Researcher: The target is an NAD-dependent epimerase/dehydratase family protein from Porphyromonas macacae, possibly just one domain of it, and the binder is a nanobody.

Target sequence: MLNATTKRVLITGASGFIGGYLAEEAYKRGYEVWVAVRKNSNRSRLTQPGLHFIEIDYRSEEAVARLANEAAPTTGEPAWHYVIHNAGITKAKDAKEFVRINAEQTGRFACGLAAAAVPPELFLLMSSMGSYGPPAGAHEPLKSSQQQKPANAYGKSKLLSEREVAGSGLPYIILQPTGVYGRRPGLSPEPASHRQRF

Starting nanobody: DVQLQESGGGSVQAGGSLTLSCTASGLNGRRYIMGWYRQAPGKERELIATIYHNGVTFYKDSVQGRFIITRDNTGDNTKSTVTLQMNRLKPEDTAVYYCNTEDRYTLEQTWGQGTRVTVSS

Predicted starting complex, target first:
């Protein structure tokens, strides 16, 4: 006889401002909360009792899949029912760094989770968070502190990250400043988690 | 740098089947999305099937259930072969079919020369 189990949530980028807030909210909602951190991450915002800490190896899809399989319970449930991918960068000197961190690592992460023995039920990508204000209105010229090249490269990297998640095979939701969208494999009108490949 | 070799195509009666093949070389197989486009006379070229490095596929509604895309990445991932099995062909499927690769991160595309498929009623 199986009883309902506590749902488990993995949050990446949890040591940052938004990630810490997400971890706190997930804890308040009664989830078993896992947070992805690096060895040297500042953990001062991660004080909730019972948090699980994990390091994610983004170097390959296989490494991610293996980690998920090792973290999974023996009950046949996924390591994490829900994954909130918040990790990424908003500032970089080189446009390639935006792509490497925001798109390539996201792709390996999502595809690796999809290749796990029991994939997550939902992958949520934190995209364009709106942490940058738009330039001043058209009536005032922008002063030197605004740089459009990093903003454009950042925006491109977030669009690429969305494509990586959409191509991963996971059920997903993408959050943007102006809305929410997602695509489920197949044509079901319900928020179905199953996938079809053709 | 990426090179494509297409094969297959030809003429068939409605209801028949054809198989197209495309081999991409000079690439890192994990980095490229591969797929098929087609262009009927007087129409825009349209994407009809996509396959990712991990085997995830997407189909245009007009071919879903009839066409099957598969992908085999050989040996050291320097060569990938994509096959499009086209079943229950209709005269509306008459077009030039193009193999395509797209770099996942730069979006750079490479196109095949095109393979004519003719479906007669």
């Amino acid at each position: 006889m199986l009883n309902a189990t506590t749902k488990r949530v993995l949050i990446t980028g949890a040591s940052g401002f938004i990630g810490g807030y997400l971890a706190e909210e997930a804890y308040k909602r009664g989830y078993e909360v896992w947070v992805a951190v690096r060895k040297n991450s500042n953990r001062s915002r991660l004080t909730q009792p019972g948090l699980h800490f994990i390091e994610i190896d983004y170097r390959s899809e296989e490494a991610v899949a293996r980690l998920a399989n090792e973290a999974a319970p023996t009950t046949g449930e996924p390591a994490w029912h829900y994954v909130i991918h918040n990790a990424g960068i908003t500032k970089a000197k080189d446009a390639k760094e935006f792509v490497r961190i925001n798109a390539e690592q996201t792709g390996r992460f999502a595809c690796g989770l999809a290749a796990a023995a029991v994939p997550p039920e939902l992958f949520l990508l934190m995209s364009s968070m709106g942490s940058y204000g738009p330039p001043a209105g058209a009536h005032e010229p922008l002063k030197s502190s605004q740089q459009q090249k990093p903003a454009n490269a950042y925006g491109k990297s977030k669009l690429l990250s969305e494509r990586e998640v959409a191509g991963s095979g996971l059920p997903y939701i993408i959050l943007q400043p102006t809305g929410v969208y997602g695509r489920r494999p197949g044509l079901s009108p319900e928020p179905a988690s199953h996938r079809q490949r053709f | 740098d990426v090179q494509l070799q297409e094969s297959g195509g030809g003429s068939v009666q409605a209801g028949g089947s054809l198989t197209l093949s495309c081999t991409a070389s000079g690439l890192n197989g994990r980095r490229y999305i591969m797929g098929w486009y087609r262009q009927a006379p007087g129409k825009e070229r349209e994407l009809i099937a996509t396959i990712y490095h991990n085997g995830v596929t997407f189909y245009k509604d007009s071919v879903q259930g009839r066409f099957i895309i598969t992908r085999d990445n050989t040996g050291d991932n320097t060569k990938s072969t994509v096959t499009l099995q086209m079943n229950r062909l209709k005269p509306e499927d008459t077009a030039v079919y193009y193999c395509n690769t797209e770099d996942r991160y730069t979006l750079e595309q490479t196109w095949g020369q095109g393979t004519r498929v003719t479906v007669s009623s």

Where does it sit?

Modeller: On a mostly helical patch with adjoining loops. Numbering runs sequentially along each chain, without an antibody scheme. Nothing here has been made or measured; all structures and outcomes are predictions. Each mutant is compared with the template, the best design so far.

Researcher: What does Arg104Asn in CDR3 do?

Modeller: It is predicted to bind far worse. The binder's Arg104 forms a salt bridge with the target's Glu164, and the mutant has no reliable pose. Asparagine is shorter and neutral, so it probably cannot replace that pairing.

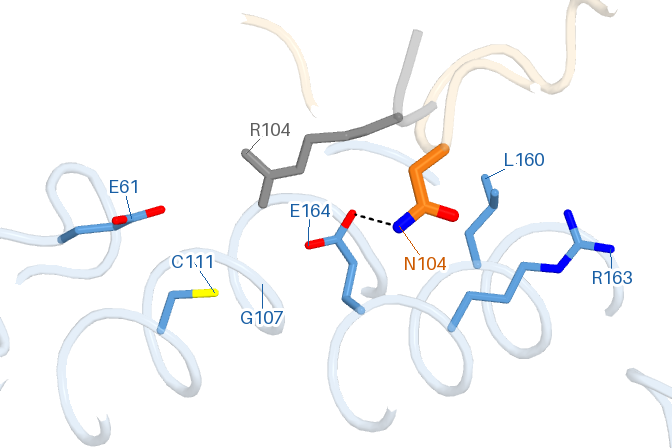
Arg104Asn near the target's Glu61, Arg163 and Glu164, with the old side chain gray, the new one orange and target residues blue. Each close-up shows one of several predicted models, with close polar atoms joined by dashes; some don't hold up in repeat predictions, and the text doesn't count them.

Researcher: And Tyr52Ala in CDR2?

Modeller: That ranks far lower, with no dependable placement. The binder's Tyr52 rests against the target's Gly167. Glycine has no side chain, so a ring can lie close to the helix backbone there, and alanine is probably too small to cover it.

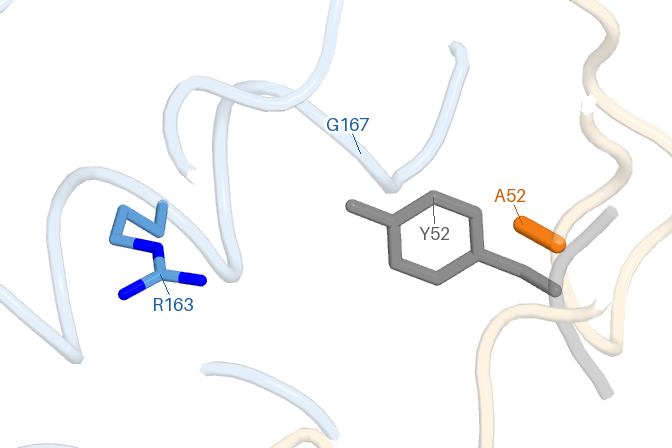
Tyr52Ala with the target's Arg163 and Gly167.

Researcher: How about Asn54Trp?

Modeller: Predicted binding is far worse, and the pose becomes uncertain. The binder's Asn54 only grazes the target's Cys111, Gly167 and Ser168. Light contact need not mean spare room, and tryptophan may be too bulky here.

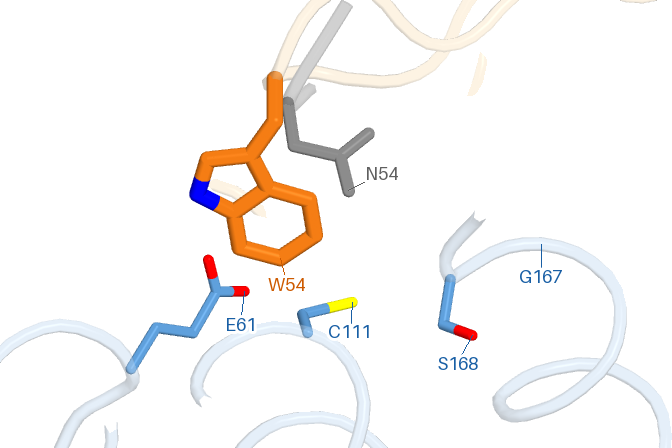
Asn54Trp laid onto the template's pose, near the target's Cys111, Gly167 and Ser168.

Researcher: What about Arg30Lys with Thr57Pro?

Modeller: This mutant ranks higher and becomes the template. In CDR1, Arg30 pairs with the target's Glu61 and Glu62, while Lys30 keeps only the bridge to Glu62. Binder position 57 makes no lasting contact either way, but its neighbour Val56 now packs against the target's Gly169. Proline may shape CDR2 favorably, though neither mutation can be credited alone.

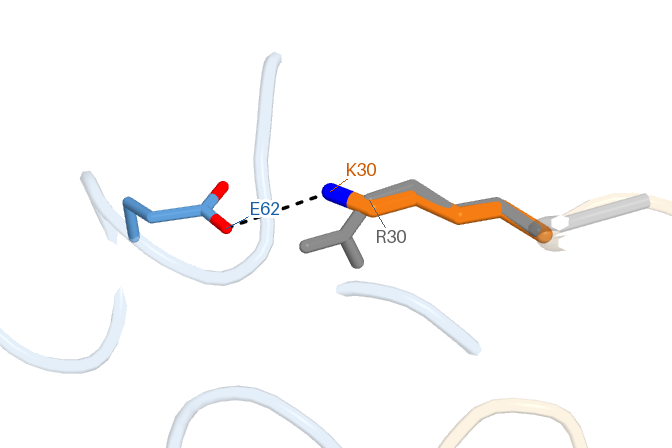
Arg30Lys beside the target's Glu62, with the old binder laid onto the new pose.

Researcher: Ile33Phe together with Tyr52Phe?

Modeller: The pair is predicted to bind far worse, with no settled pose. In this template, Ile33 brushes the target's Arg163, while Tyr52 hydrogen-bonds to that residue's backbone and lies against Gly167. Phenylalanine at 52 lacks the hydroxyl, and at 33 it adds bulk. Either change could be responsible.

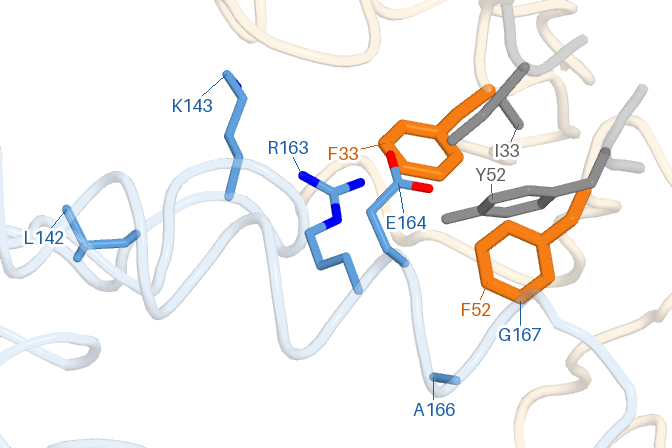
Tyr52Phe and Ile33Phe near the target's Arg163, Glu164 and Gly167.

Researcher: What happens with Thr50Ser and Thr106Ala?

Modeller: They rank far lower, and the binder cannot be placed reliably. Its Thr50 only skims the target's Leu142, and its Thr106 skims Lys156. Such faint contacts don't explain the drop, though the threonines might support the shape of the loops.

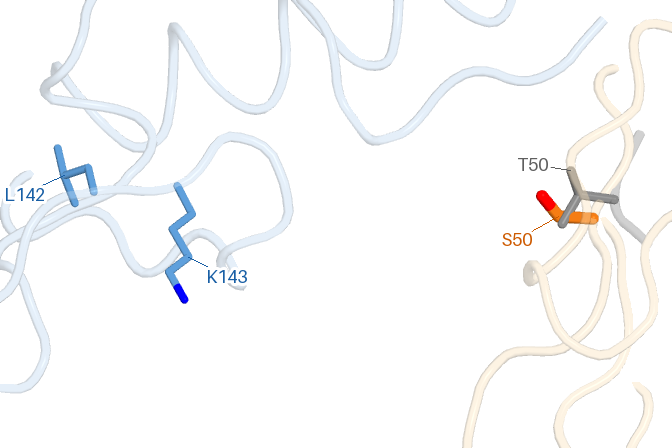
Thr50Ser with the target's Leu142 and Lys143.

Researcher: And His53Arg, Asn54Ile and Phe58Asn, all in CDR2?

Modeller: Far worse binding is predicted, with no trustworthy pose. In the template, His53 hydrogen-bonds to the target's Glu61, Asn54 bonds to the backbone of Ser168, and Phe58 leans on Pro141. Isoleucine's side chain cannot hydrogen-bond, and arginine may be too long to stand in for histidine, but the effects can't be separated.

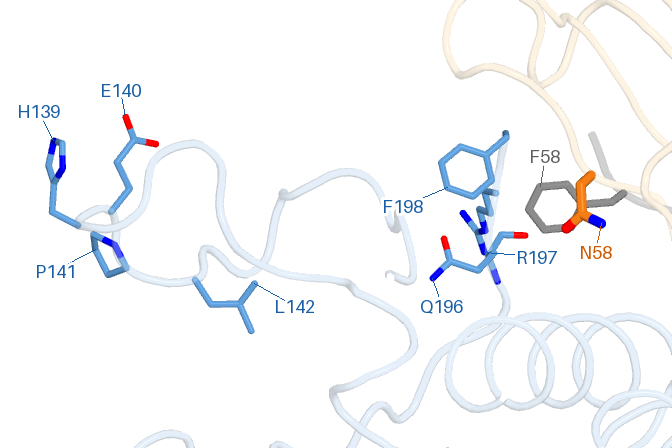
Phe58Asn near the target's Glu140, Pro141 and Leu142.

Researcher: How do Gly29Val, Phe58Ser and Tyr105Phe fare?

Modeller: The mutant is predicted to bind better, and all three carry forward. Binder position 29 has no stable contact before or after, and Ser58 gives up the packing on the target's Pro141. Phe105 keeps tyrosine's seat on the target's Val99, Ala103, Glu104 and Glu164, but loses the hydrogen bond to Glu164. The pose shifts, and the binder's Tyr52 now bonds to Glu164 and packs against it. Which mutation brings the gain is unclear, but the ring at 58 and the hydroxyl at 105 appear dispensable here.

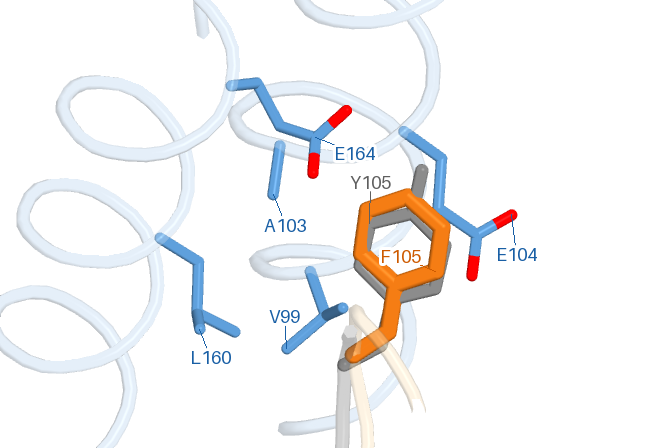
Tyr105Phe with the target's Val99, Ala103, Glu104 and Glu164.

Researcher: What does Leu107Phe do?

Modeller: It ranks about the same, so the template keeps leucine. The binder's Leu107 lies against the target's Leu160, and phenylalanine also reaches Leu159 and Arg163. As the pose moves, the target's Arg163 gains packing from the binder's Ile33 and hydrogen bonds to the backbone of Asp103 and Arg104. Either hydrophobic side chain seems to serve, and the added contacts bring no predicted benefit.

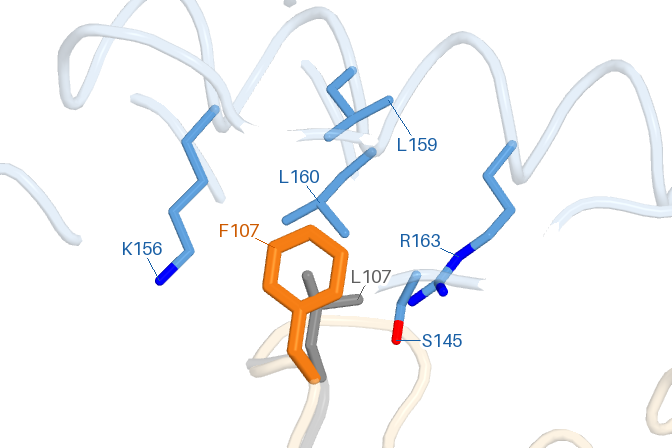
Leu107Phe near the target's Leu159, Leu160 and Arg163, with the old binder laid onto the new pose.

Researcher: Arg31Phe with Ile33Glu?

Modeller: This one ranks lower. The binder's Arg31 lightly touches the target's Glu104, and Phe31 loses that touch. Glu33 could in principle pair with the target's Arg163, but in the shifted pose it only brushes it, as isoleucine does. Losing a positive charge near an acidic patch may hurt, though the contacts explain little.

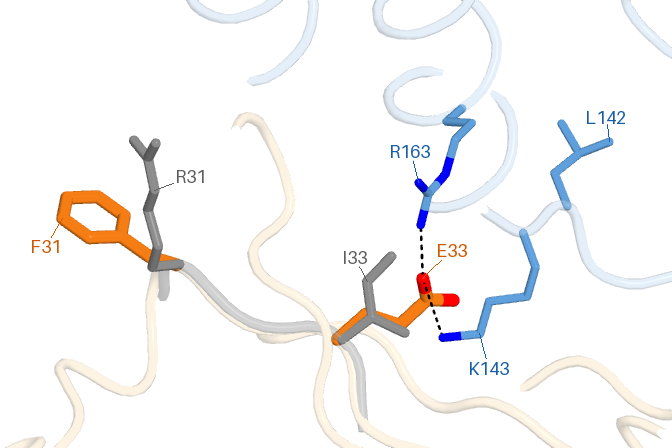
Ile33Glu and Arg31Phe, with the target's Leu142, Lys143 and Arg163 drawn and the old binder laid onto the new pose.

Researcher: What about Tyr52Asn, Glu102Tyr and Arg104Asn?

Modeller: Together they are predicted to bind far worse, leaving no credible pose. The mutant loses the Tyr52 ring, which covers the target's Glu164 and Gly167 and hydrogen-bonds to Glu164 and the Arg163 backbone. It also loses the charges that pair the binder's Glu102 with Arg163 and its Arg104 with Glu164. Arg104Asn is already damaging alone, so this says little about the other mutations.

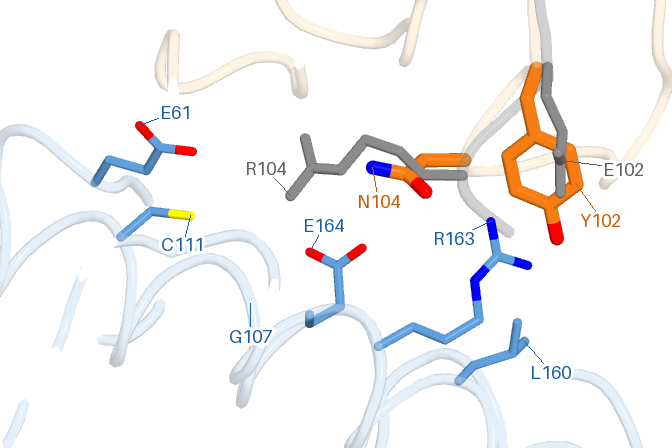
Arg104Asn and Glu102Tyr laid onto the template's pose, near the target's Leu160, Arg163 and Glu164.

Researcher: And His53Asn with Leu107Asp?

Modeller: The ranking is far lower, and the placement is unreliable. The binder's His53 both hydrogen-bonds to the target's Glu61 and packs on it, which asparagine may not reproduce. Asp107 would put a charge against the target's hydrophobic Leu160, where leucine and phenylalanine both fit. Both are plausible causes.

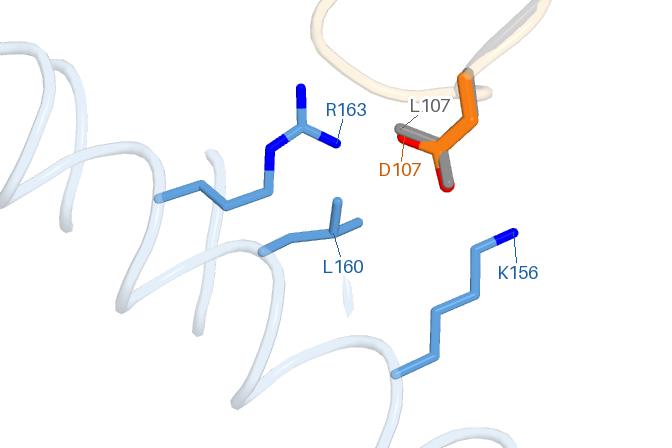
Leu107Asp laid onto the template's pose, near the target's Lys156, Leu160 and Arg163.

Researcher: What comes of Tyr52Trp?

Modeller: It is predicted to bind better and becomes the template. Tyrosine's hydrogen bonds to the target's Glu164 and Arg163 backbone disappear, while tryptophan packs across Arg163, Glu164 and Gly167. The pose shifts, and the binder's Lys30 loses its salt bridge to the target's Glu62. Broad coverage of this helix seems to be worth more than those polar contacts, which fits the poor result with alanine.

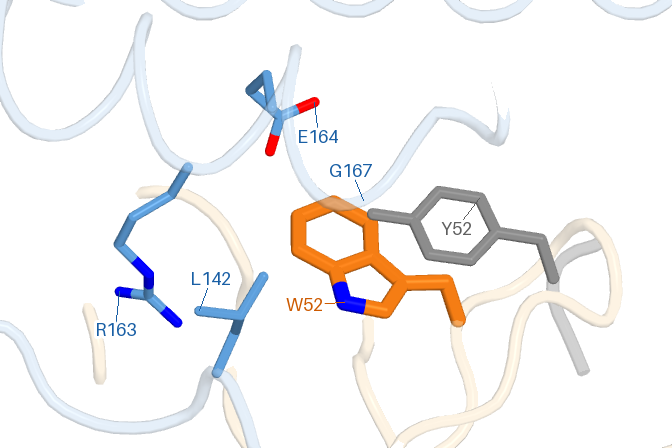
Tyr52Trp with the target's Arg163, Glu164 and Gly167.

Researcher: How about Asn100Gln?

Modeller: Predicted binding is essentially unchanged, and the template keeps Asn100. Neither amide holds a contact with the target. The pose moves and the binder's Lys30 regains its bridge to the target's Glu62, which suggests that this bridge counts for little.

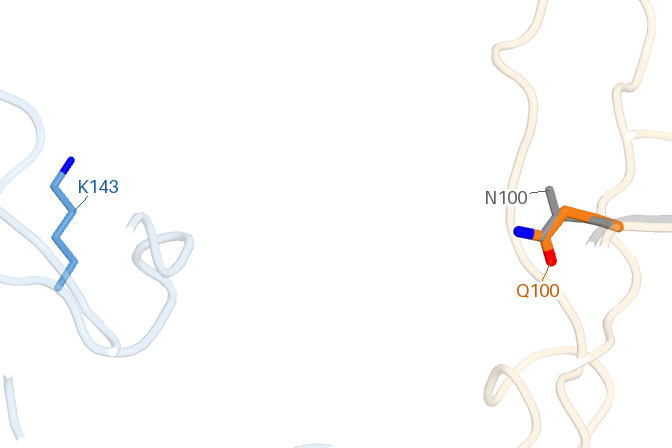
Asn100Gln with the target's Lys143.

Researcher: Arg31Met, Val56Pro and Glu102Leu?

Modeller: That mutant ranks far lower. Met31 loses the faint contact with the target's Glu104, and Pro56 sits on Gly169 as valine does. Leu102 gives up the salt bridge to the target's Arg163 and merely grazes it and Leu142. In the shifted pose, the binder's Arg104 gains a bridge to Glu61, while its Phe105 slips off Val99. The lost charge at 102 is the likeliest cause, but it isn't isolated.

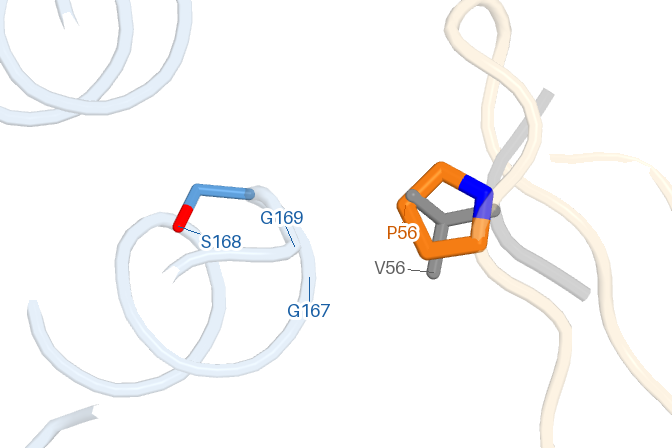
Val56Pro near the target's Gly167, Ser168 and Gly169.

Researcher: What about Met34Thr, Asn100Trp and Phe105Asn?

Modeller: They are predicted to bind far worse, with no convincing pose. The binder's Met34 and Asn100 have no regular target contact, whereas Phe105 fills the patch formed by the target's Val99, Ala103, Glu104 and Glu164. A small polar asparagine would probably leave it uncovered. The other mutations could also disturb the nanobody's own packing.

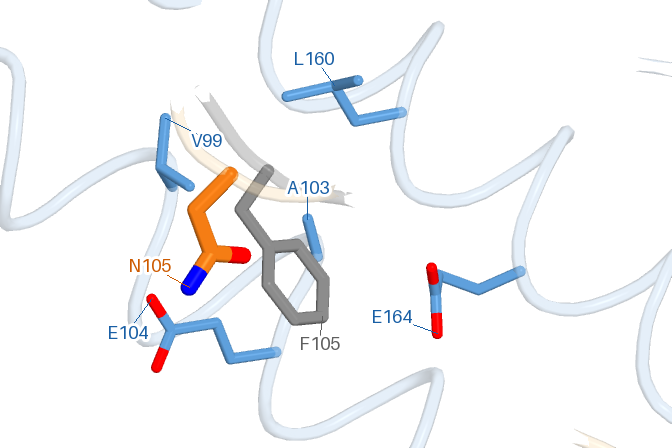
Phe105Asn laid onto the template's pose, near the target's Val99, Ala103, Glu104 and Glu164.

Researcher: And Arg104Phe?

Modeller: It ranks far lower, and no pose is well supported. Phenylalanine offers bulk but cannot form the salt bridge to the target's Glu164. Since asparagine also fares badly, the position probably needs arginine's charge and reach.

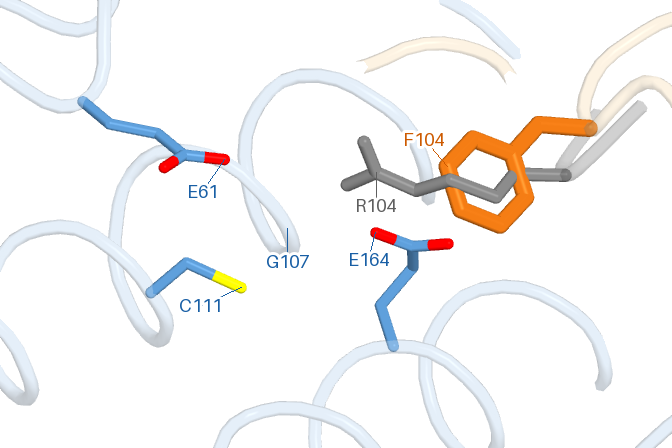
Arg104Phe laid onto the template's pose, near the target's Glu61, Cys111 and Glu164.

Researcher: Which design is best overall?

Modeller: The template carrying Gly29Val, Arg30Lys, Tyr52Trp, Thr57Pro, Phe58Ser and Tyr105Phe. It ranks far higher than the starting nanobody, and its interface is predicted with confidence.

Final sequence: DVQLQESGGGSVQAGGSLTLSCTASGLNVKRYIMGWYRQAPGKERELIATIWHNGVPSYKDSVQGRFIITRDNTGDNTKSTVTLQMNRLKPEDTAVYYCNTEDRFTLEQTWGQGTRVTVSS

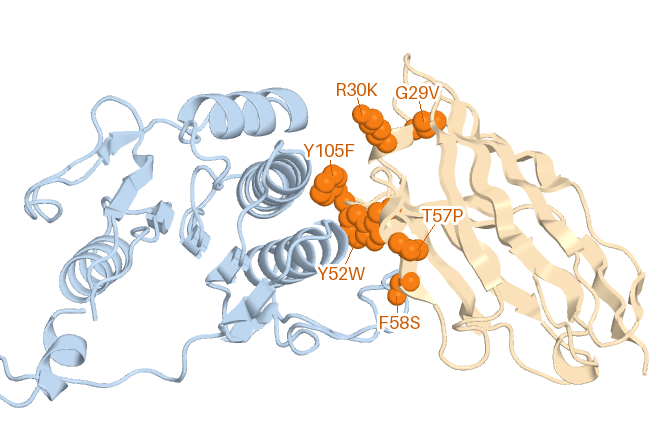
The whole final complex, with the target pale blue, the binder pale orange and the side chains that differ from the start as orange spheres.

Researcher: So what does this target want from a binder?

Modeller: The predictions favor a binder that covers the target helix from Leu160 to Gly167 and matches its charges. The best-supported choices are arginine at binder position 104, paired with the target's Glu164, and a large aromatic at 52, preferably tryptophan, across Arg163, Glu164 and Gly167. Position 107 suits leucine or phenylalanine against Leu160.

With less certainty, since they change only alongside other mutations, the predictions favor glutamate at 102 facing the target's Arg163, an aromatic ring at 105 against Val99 and Ala103, and histidine at 53 on Glu61. At the helix's end, the binder's Asn54 bonds to the backbone of the target's Ser168, and its Val56 rests on Gly169.

The predictions argue against neutralizing 104, shrinking 52 or putting a bulky residue at 54, and more tentatively against removing the charge at 102 or placing small polar or charged residues at 105 and 107.